# Fitting a minibinder to a polar site on a DNA-packaging protein

Charged and polar groups are comfortable in water, so a binder that covers them must offer suitable partners in return. That is the problem at this site on a DNA-packaging protein from Paenibacillus, where two helices and their connecting loop display acidic, basic and amide side chains among a few nonpolar ones.

Target sequence: MSERLISADKLLKAMKDRVNVLLRDADPGYDVHPVVNALENYIERIESGTFDPTPVQPDIKPGDKVRHKDHPEYGEGKVRTKRNELNEVYVTFYRTQAHFGLDKLEVIHNGD

Starting binder, a 65-residue helical minibinder: SKEEARFLRRFEAAGGDLEKQAAVIRDFQQYIVDSLESLSARRAARELLHELTLRYQADRARQAQ

Here is the predicted structure of the unmutated complex.
């Protein structure tokens, strides 16, 4: 079963337009606060990234060649282990070897 | 903000006159729509609008008794 994706920009516009309609059209005796507050809470959650897709995890495996995104001086490294529960792999570079998070590494493919 | 303080003062000056209170609330609603763009500014202004709406409801209910 796949997720159905929607445009956050279109949804945000519709919700913001609805808030404005409620504020413009409300009778002074009708307290718009509960409904507008609910809409704006979800607008805030959407804008803050609560519903953004989870980033795709890099497919990094033992034997892969990698470079460190923040330390180009390390040069090309080689992945030695499968990822652990913290999403780290052991990598050997020319002058350093350690566990590195998958988010810190970039796989080197043919043509790099 | 300065504008929100002006709406509050107008509401208080109405002294329980329901038509004047309603006019203030309508003007405040329009101000939020037309003049405030950020979510945080709108939320802050709307908290005051909520308070005024509740006071208007209470005054209206009292005068209907």
């Amino acid at each position: 079963m796949s997720e159905r994706l929607i445009s956050a920009d279109k949804l945000l516009k519709a919700m913001k337009d609805r808030v404005n309609v409620l504020l413009r059209d409300a009778d002074p005796g009708y307290d718009v606060h509960p409904v507008v507050n609910a809409l704006e809470n979800y607008i805030e959650r959407i804008e803050s990234g609560t519903f953004d897709p989870t980033p795709v995890q890099p497919d990094i495996k033992p034997g892969d060649k990698v470079r460190h995104k923040d330390h180009p001086e390390y040069g090309e490294g080689k992945v030695r282990t499968k990822r652990n529960e913290l999403n780290e792999v052991y990598v050997t570079f020319y002058r350093t070897q350690a566990h590195f998070g998958l988010d810190k590494l970039e796989v080197i493919h043919n043509g790099d | 903000s300065k504008e929100e303080a002006r709406f509050l003062r107008r509401f208080e000056a109405a002294g329980g006159d329901l038509e004047k209170q309603a006019a203030v609330i309508r003007d405040f609603q329009q101000y939020i729509v037309d003049s405030l763009e950020s979510l945080s500014a709108r939320r802050a202004a709307r908290e005051l609008l909520h308070e005024l709406t509740l006071r208007y409801q209470a005054d209206r209910a009292r005068q209907a008794q």

All structures and outcomes here come from computation, and none from experiment. Each trial makes replacements in the template, meaning the best binder so far, and is compared with it.

## 1. What does Q30D do?

Q30D is predicted to strengthen binding. Glutamine at this position in binder helix 2 only brushes the target's R24, whereas aspartate forms a salt bridge with it. A second acid beside the binder's D34 plausibly suits that positive charge. The variant becomes the template.

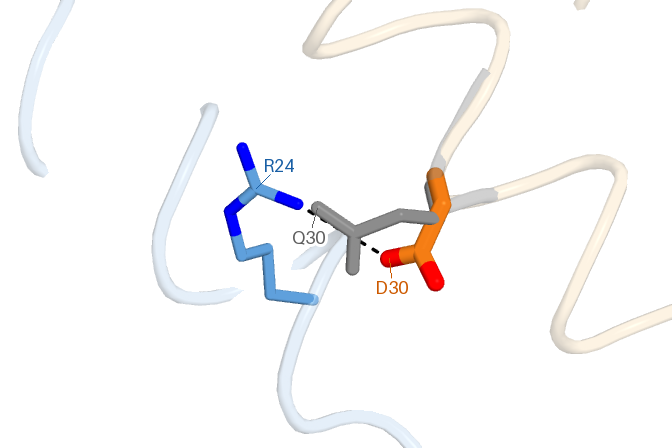
Q30D beside target R24, with the old side chain gray, the new one orange and target residues blue. Throughout, dashed lines are the polar contacts of just the one model drawn; the discussion ignores those that don't recur across predictions.

## 2. How does Q29R+A44Q fare?

The pair gives a better predicted binder and is carried forward. In helix 2, Q29 only grazes the target, but R29 packs against target L23 and A26 and hydrogen-bonds to the backbone of A26, D27 and Y30. Arginine's reach and multiple donors suit a loop's exposed carbonyls. Binder R60 also gains a salt bridge to target D27. Position 44 makes no steady contact either way, so R29 is the likelier cause, though it is not tested alone.

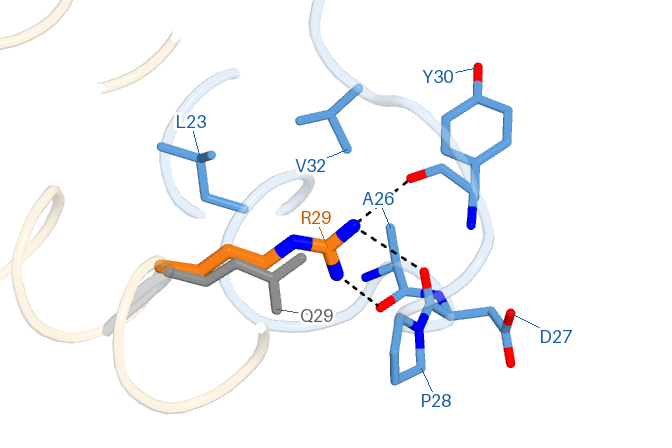
Q29R with target L23, A26, D27, P28, Y30 and V32.

## 3. What follows from I25T+I32A+R43H?

This combination is predicted to weaken binding greatly, and the template stays. In helix 3, R43 forms a salt bridge with target E44, while the shorter, mostly neutral histidine merely skims target N37. In helix 2, T25 still rests on target P28, and A32 loses a faint touch on target L23. Lost charge pairing and reduced nonpolar bulk may both contribute, but their shares cannot be separated.

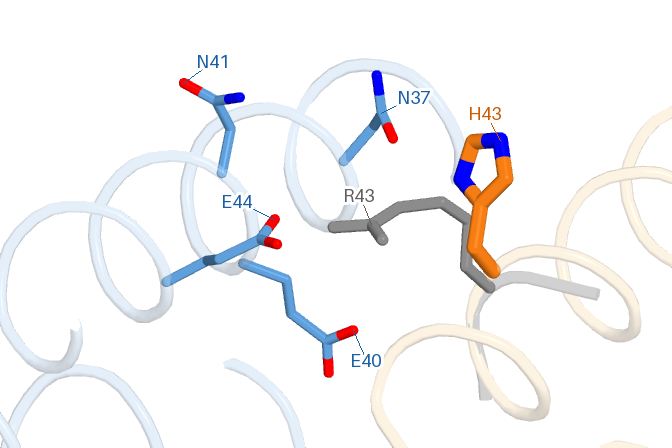
R43H with target N37, E40, N41 and E44.

## 4. Does R6K make a difference?

Predicted binding is essentially unchanged, so R6K is not kept. Neither side chain at this helix 1 position has a steady contact with the target, and the positive charge is preserved.

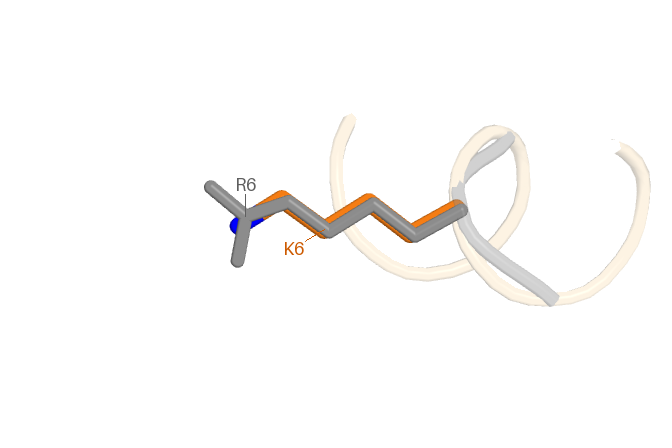
R6K, with no target residue near enough to be drawn.

## 5. What about E37D?

E37D leaves predicted binding about the same and is set aside. It shortens an acid in the loop between binder helices 2 and 3, where neither version engages the target.

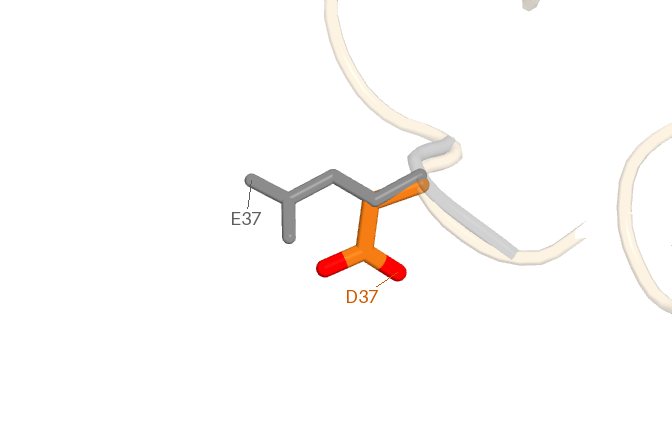
E37D, with no target residue within drawing range.

## 6. What is the effect of L49F?

L49F makes a far poorer predicted binder and is dropped. Both side chains in helix 3 only lightly touch target L23 and V32, so the ring adds no real packing. Meanwhile binder R29 shifts toward target R24, losing its packing on A26 and its hydrogen bonds to the D27 and Y30 backbone. The bulkier residue seems to displace that arginine from the loop.

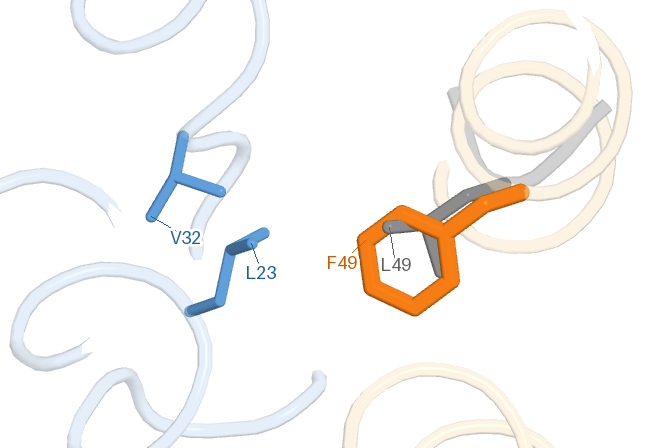
L49F with target L23 and V32.

## 7. Does F28L change anything?

There is no appreciable change in predicted binding, and the template stands. Position 28 in helix 2 has no steady target contact with either side chain. A salt bridge appears between binder R42 and target E40, without evident benefit.

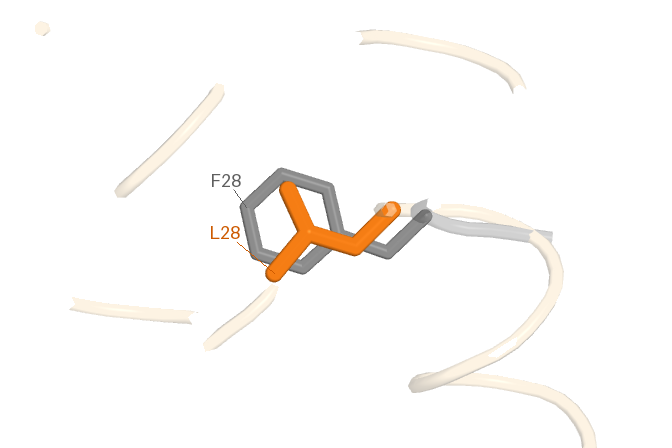
F28L, with no target residue close enough to show.

## 8. How does V33A+L49E+R60L compare?

The variant is about level with the template in predicted binding and is not adopted. A33 still packs on target N20, L23 and R24, and E49 grazes target V32. L60 gives up the salt bridge to target D27, and binder D30 loses its own to target R24. Binder R29 exchanges its contacts with target A26 for others with P28 and V32. Either these losses cost little or the rearrangement offsets them.

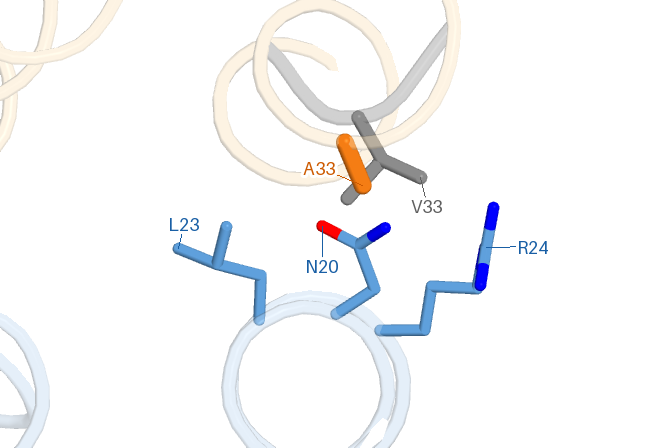
V33A with target N20, L23 and R24.

## 9. What comes of L8K+S40P+E47D?

Together they neither strengthen nor weaken predicted binding noticeably, and none is kept. Binder positions 8 and 40 have no steady target contact before or after, and either acid at 47 only brushes target H33. Binder R46 loses its hydrogen bond to that histidine and T53 its packing on target G29, while R42 pairs with target E40.

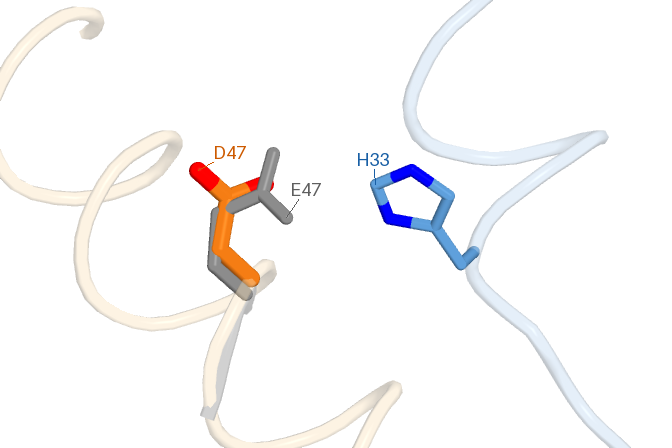
E47D beside target H33.

## 10. And E47D alone?

Predicted binding again holds steady, and so does the template. The shorter acid in helix 3 remains at the fringe of target H33. Binder R46 again loses its hydrogen bond there as R42 gains the bridge to target E40, so this exchange does not need the other two replacements.

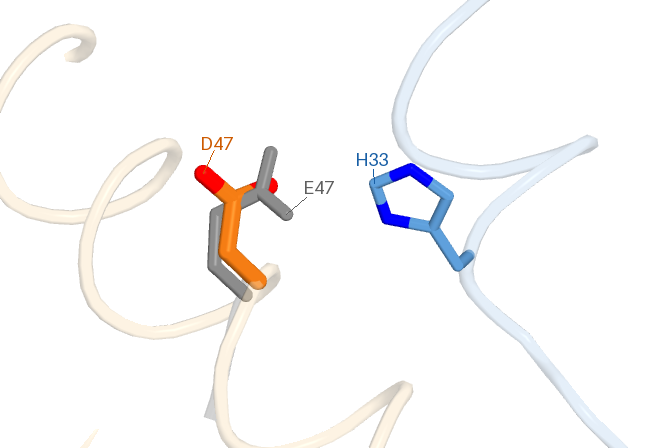
E47D as a single replacement, beside target H33.

## 11. Where does I25V+R43K lead?

It yields a comparable predicted binder and is not carried forward. V25 preserves the nonpolar packing on target P28. K43 loses the salt bridge to target E44 and only skims N37 and N41, while binder R42 pairs with target E40. The E44 bridge therefore looks dispensable here, and its loss alone may not explain trial 3. Unlike histidine, lysine keeps a full positive charge near the target's acids.

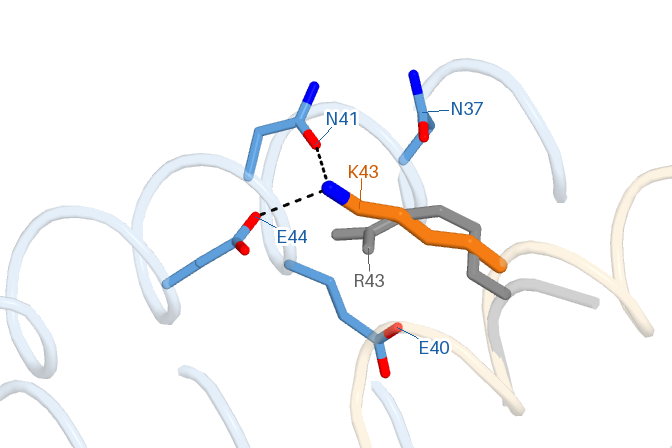
R43K with target N37, E40, N41 and E44.

## 12. What happens with E47I+T53S?

The pair is predicted to weaken binding, so the template remains. In helix 3, T53 packs on target G29 and D31, but serine, lacking the methyl group, keeps only D31. I47 loses the acid's faint contact with target H33. A looser fit at the loop or the loss of a polar neighbor for the histidine could be responsible.

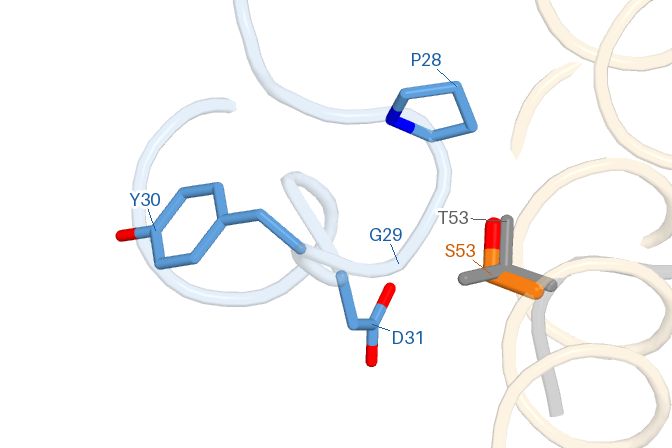
T53S with target P28, G29, Y30 and D31.

## 13. What does reversing trial 1 with D30Q do?

Predicted binding stays about where it is, and the template keeps D30. Glutamine only grazes target R24, and binder D34 loses its salt bridge to that arginine too. Binder R46 lets go of target H33, while R42 pairs with target E40. The contacts do not explain why this costs so little, but the advantage in trial 1 may depend on the surrounding sequence.

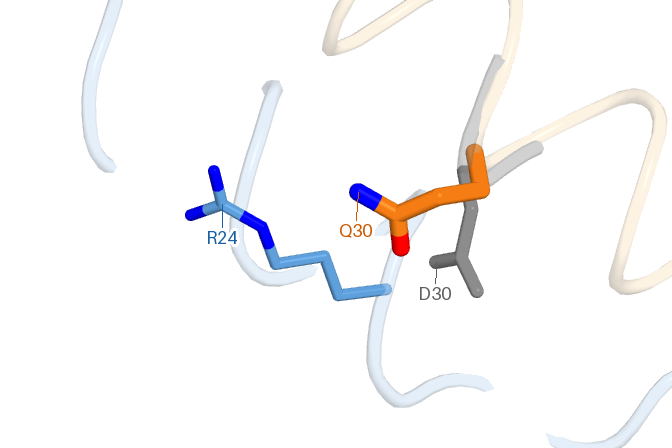
D30Q beside target R24.

## 14. How does T53Y turn out?

T53Y is predicted to weaken binding severely and is discarded. Threonine fits against target G29 and D31, whereas the tyrosine variant cannot be placed on the target with confidence, so its contacts are unknown. A reasonable inference is that the large ring has no room where helix 3 meets the loop.

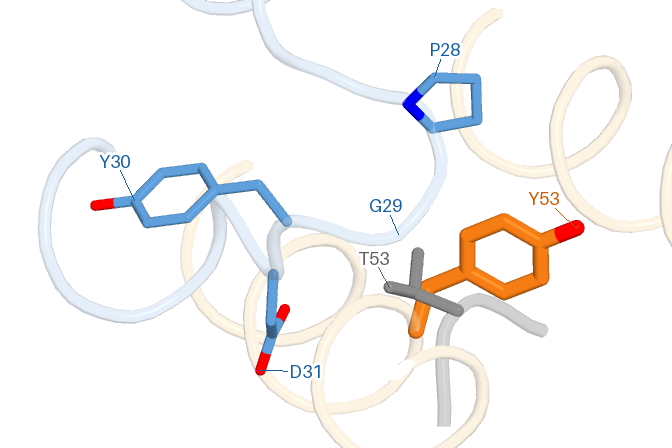
T53Y laid onto the template's pose, with target P28, G29, Y30 and D31.

## 15. What is the result of F28L+S35N+R46T?

This set is predicted to strengthen binding and becomes the template. In helix 3, R46 hydrogen-bonds to target H33, packs on V36 and forms a salt bridge with E40, whereas T46 only brushes H33 and V36. Neighbors take over: binder E47 now packs on and hydrogen-bonds to target H33, and binder R42 pairs with target E40.

Positions 28 and 35 have no steady target contact, and F28L alone made no difference. The smaller residue at 46 may let E47 reach the histidine, but neither R46T nor S35N is tested separately.

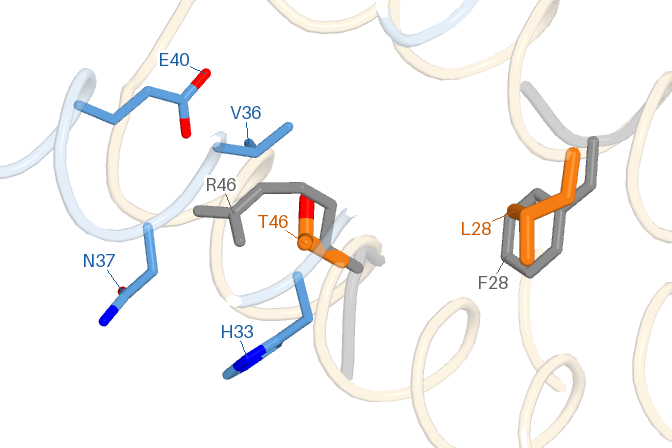
R46T and F28L, with target H33, V36, N37 and E40.

## 16. How does H50R+T53V+Q57R perform?

The result is a poorer predicted binder, and these helix 3 replacements are dropped. R50 swaps histidine's hydrogen bond to target D31 for a salt bridge and still packs on target H33. V53 retains the packing on target G29 and D31 but has no hydroxyl. R57 rests on target G29 without glutamine's backbone hydrogen bond, and binder E47 stops packing on target H33. The new charge pair apparently cannot make up for the altered polar fit, though no one replacement can be blamed.

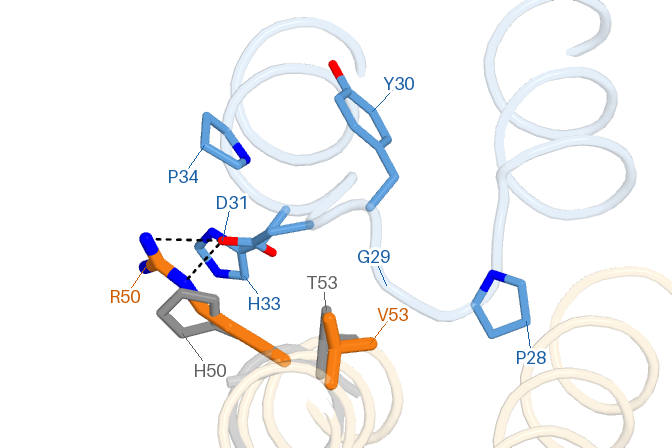
T53V and H50R, with target P28, G29, Y30, D31, H33 and P34.

## 17. Does A22P matter?

A22P has little effect on predicted binding and is not retained. Proline in helix 2 packs on target P28 just as alanine does, both offering a compact nonpolar surface. Binder T53 loses its packing on target G29 without evident cost, so that loss alone is unlikely to explain trial 12.

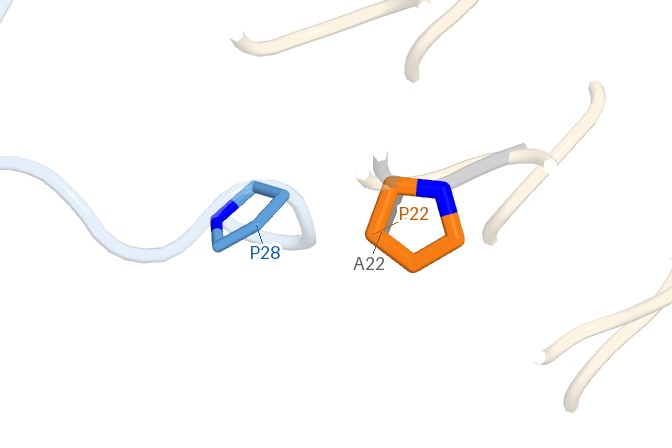
A22P beside target P28.

## 18. What does R29Y do?

R29Y gives a much poorer predicted binder, and arginine stays. Tyrosine still packs on target L23 and A26 but makes none of the hydrogen bonds to the A26, D27 and Y30 backbone. Binder R42 also loses its bridge to target E40, while R43 gains contacts with N37 and E40. Since the local packing survives, arginine's hydrogen bonding is probably what is missed.

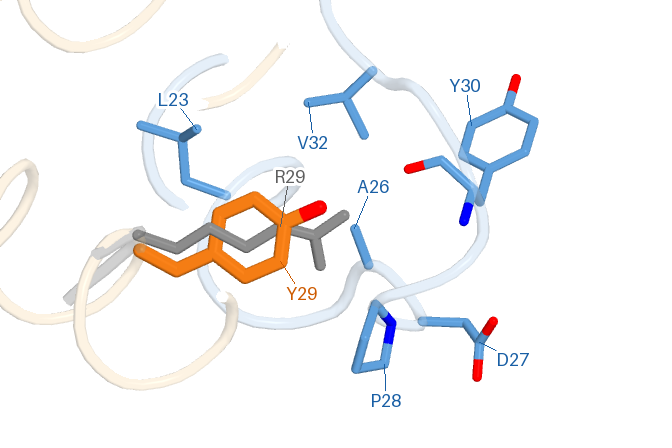
R29Y with target L23, A26, D27, P28, Y30 and V32.

## Which design comes out ahead?

The best is the template from trial 15, carrying F28L+Q29R+Q30D+S35N+A44Q+R46T. It is a far better predicted binder than the starting design, and its interface is modelled with confidence.

Final sequence: SKEEARFLRRFEAAGGDLEKQAAVIRDLRDYIVDNLESLSARRQATELLHELTLRYQADRARQAQ

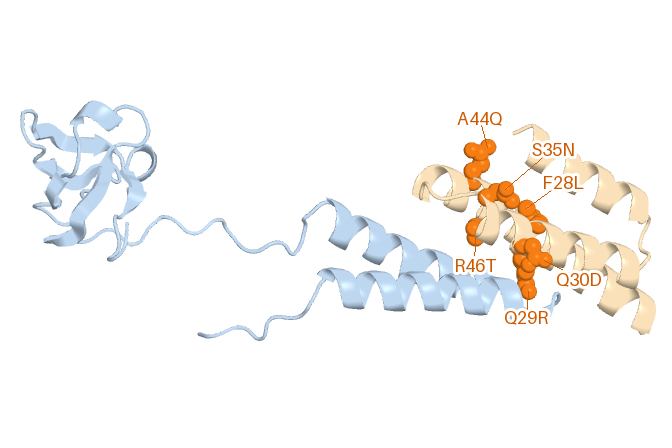
The whole final complex, with the target pale blue, the binder pale orange and side chains that differ from the start as orange spheres.

## What does this target want from a binder?

The predictions most clearly favor a close fit to the target's loop from A26 to D31. Binder position 29 calls for arginine, which combines packing with hydrogen bonds to the loop backbone. Position 53 suits a compact threonine, supported by H50 bonding to target D31 and Q57 to the backbone of target G29. Binder positions 22, 25, 26 and 56 pack around target P28, with proline tolerated at 22 and valine at 25.

Along the target's helices, the predictions favor complementary charge, although individual salt bridges are often dispensable. Binder D30 and D34 face target R24, beside a small nonpolar residue at 33. Binder R42 and R43 meet target E40 and E44, with L39 packing nearby. The best design also combines a small threonine at 46 with a glutamate at 47 that engages target H33.

The models argue against aromatic rings at binder positions 29, 49 and 53. The combinations containing R43H, T53S or the arginines at 50 and 57 also warrant caution, though the responsible replacements remain uncertain. Conservative changes away from the target, as at binder positions 6 and 37, offer no predicted gain.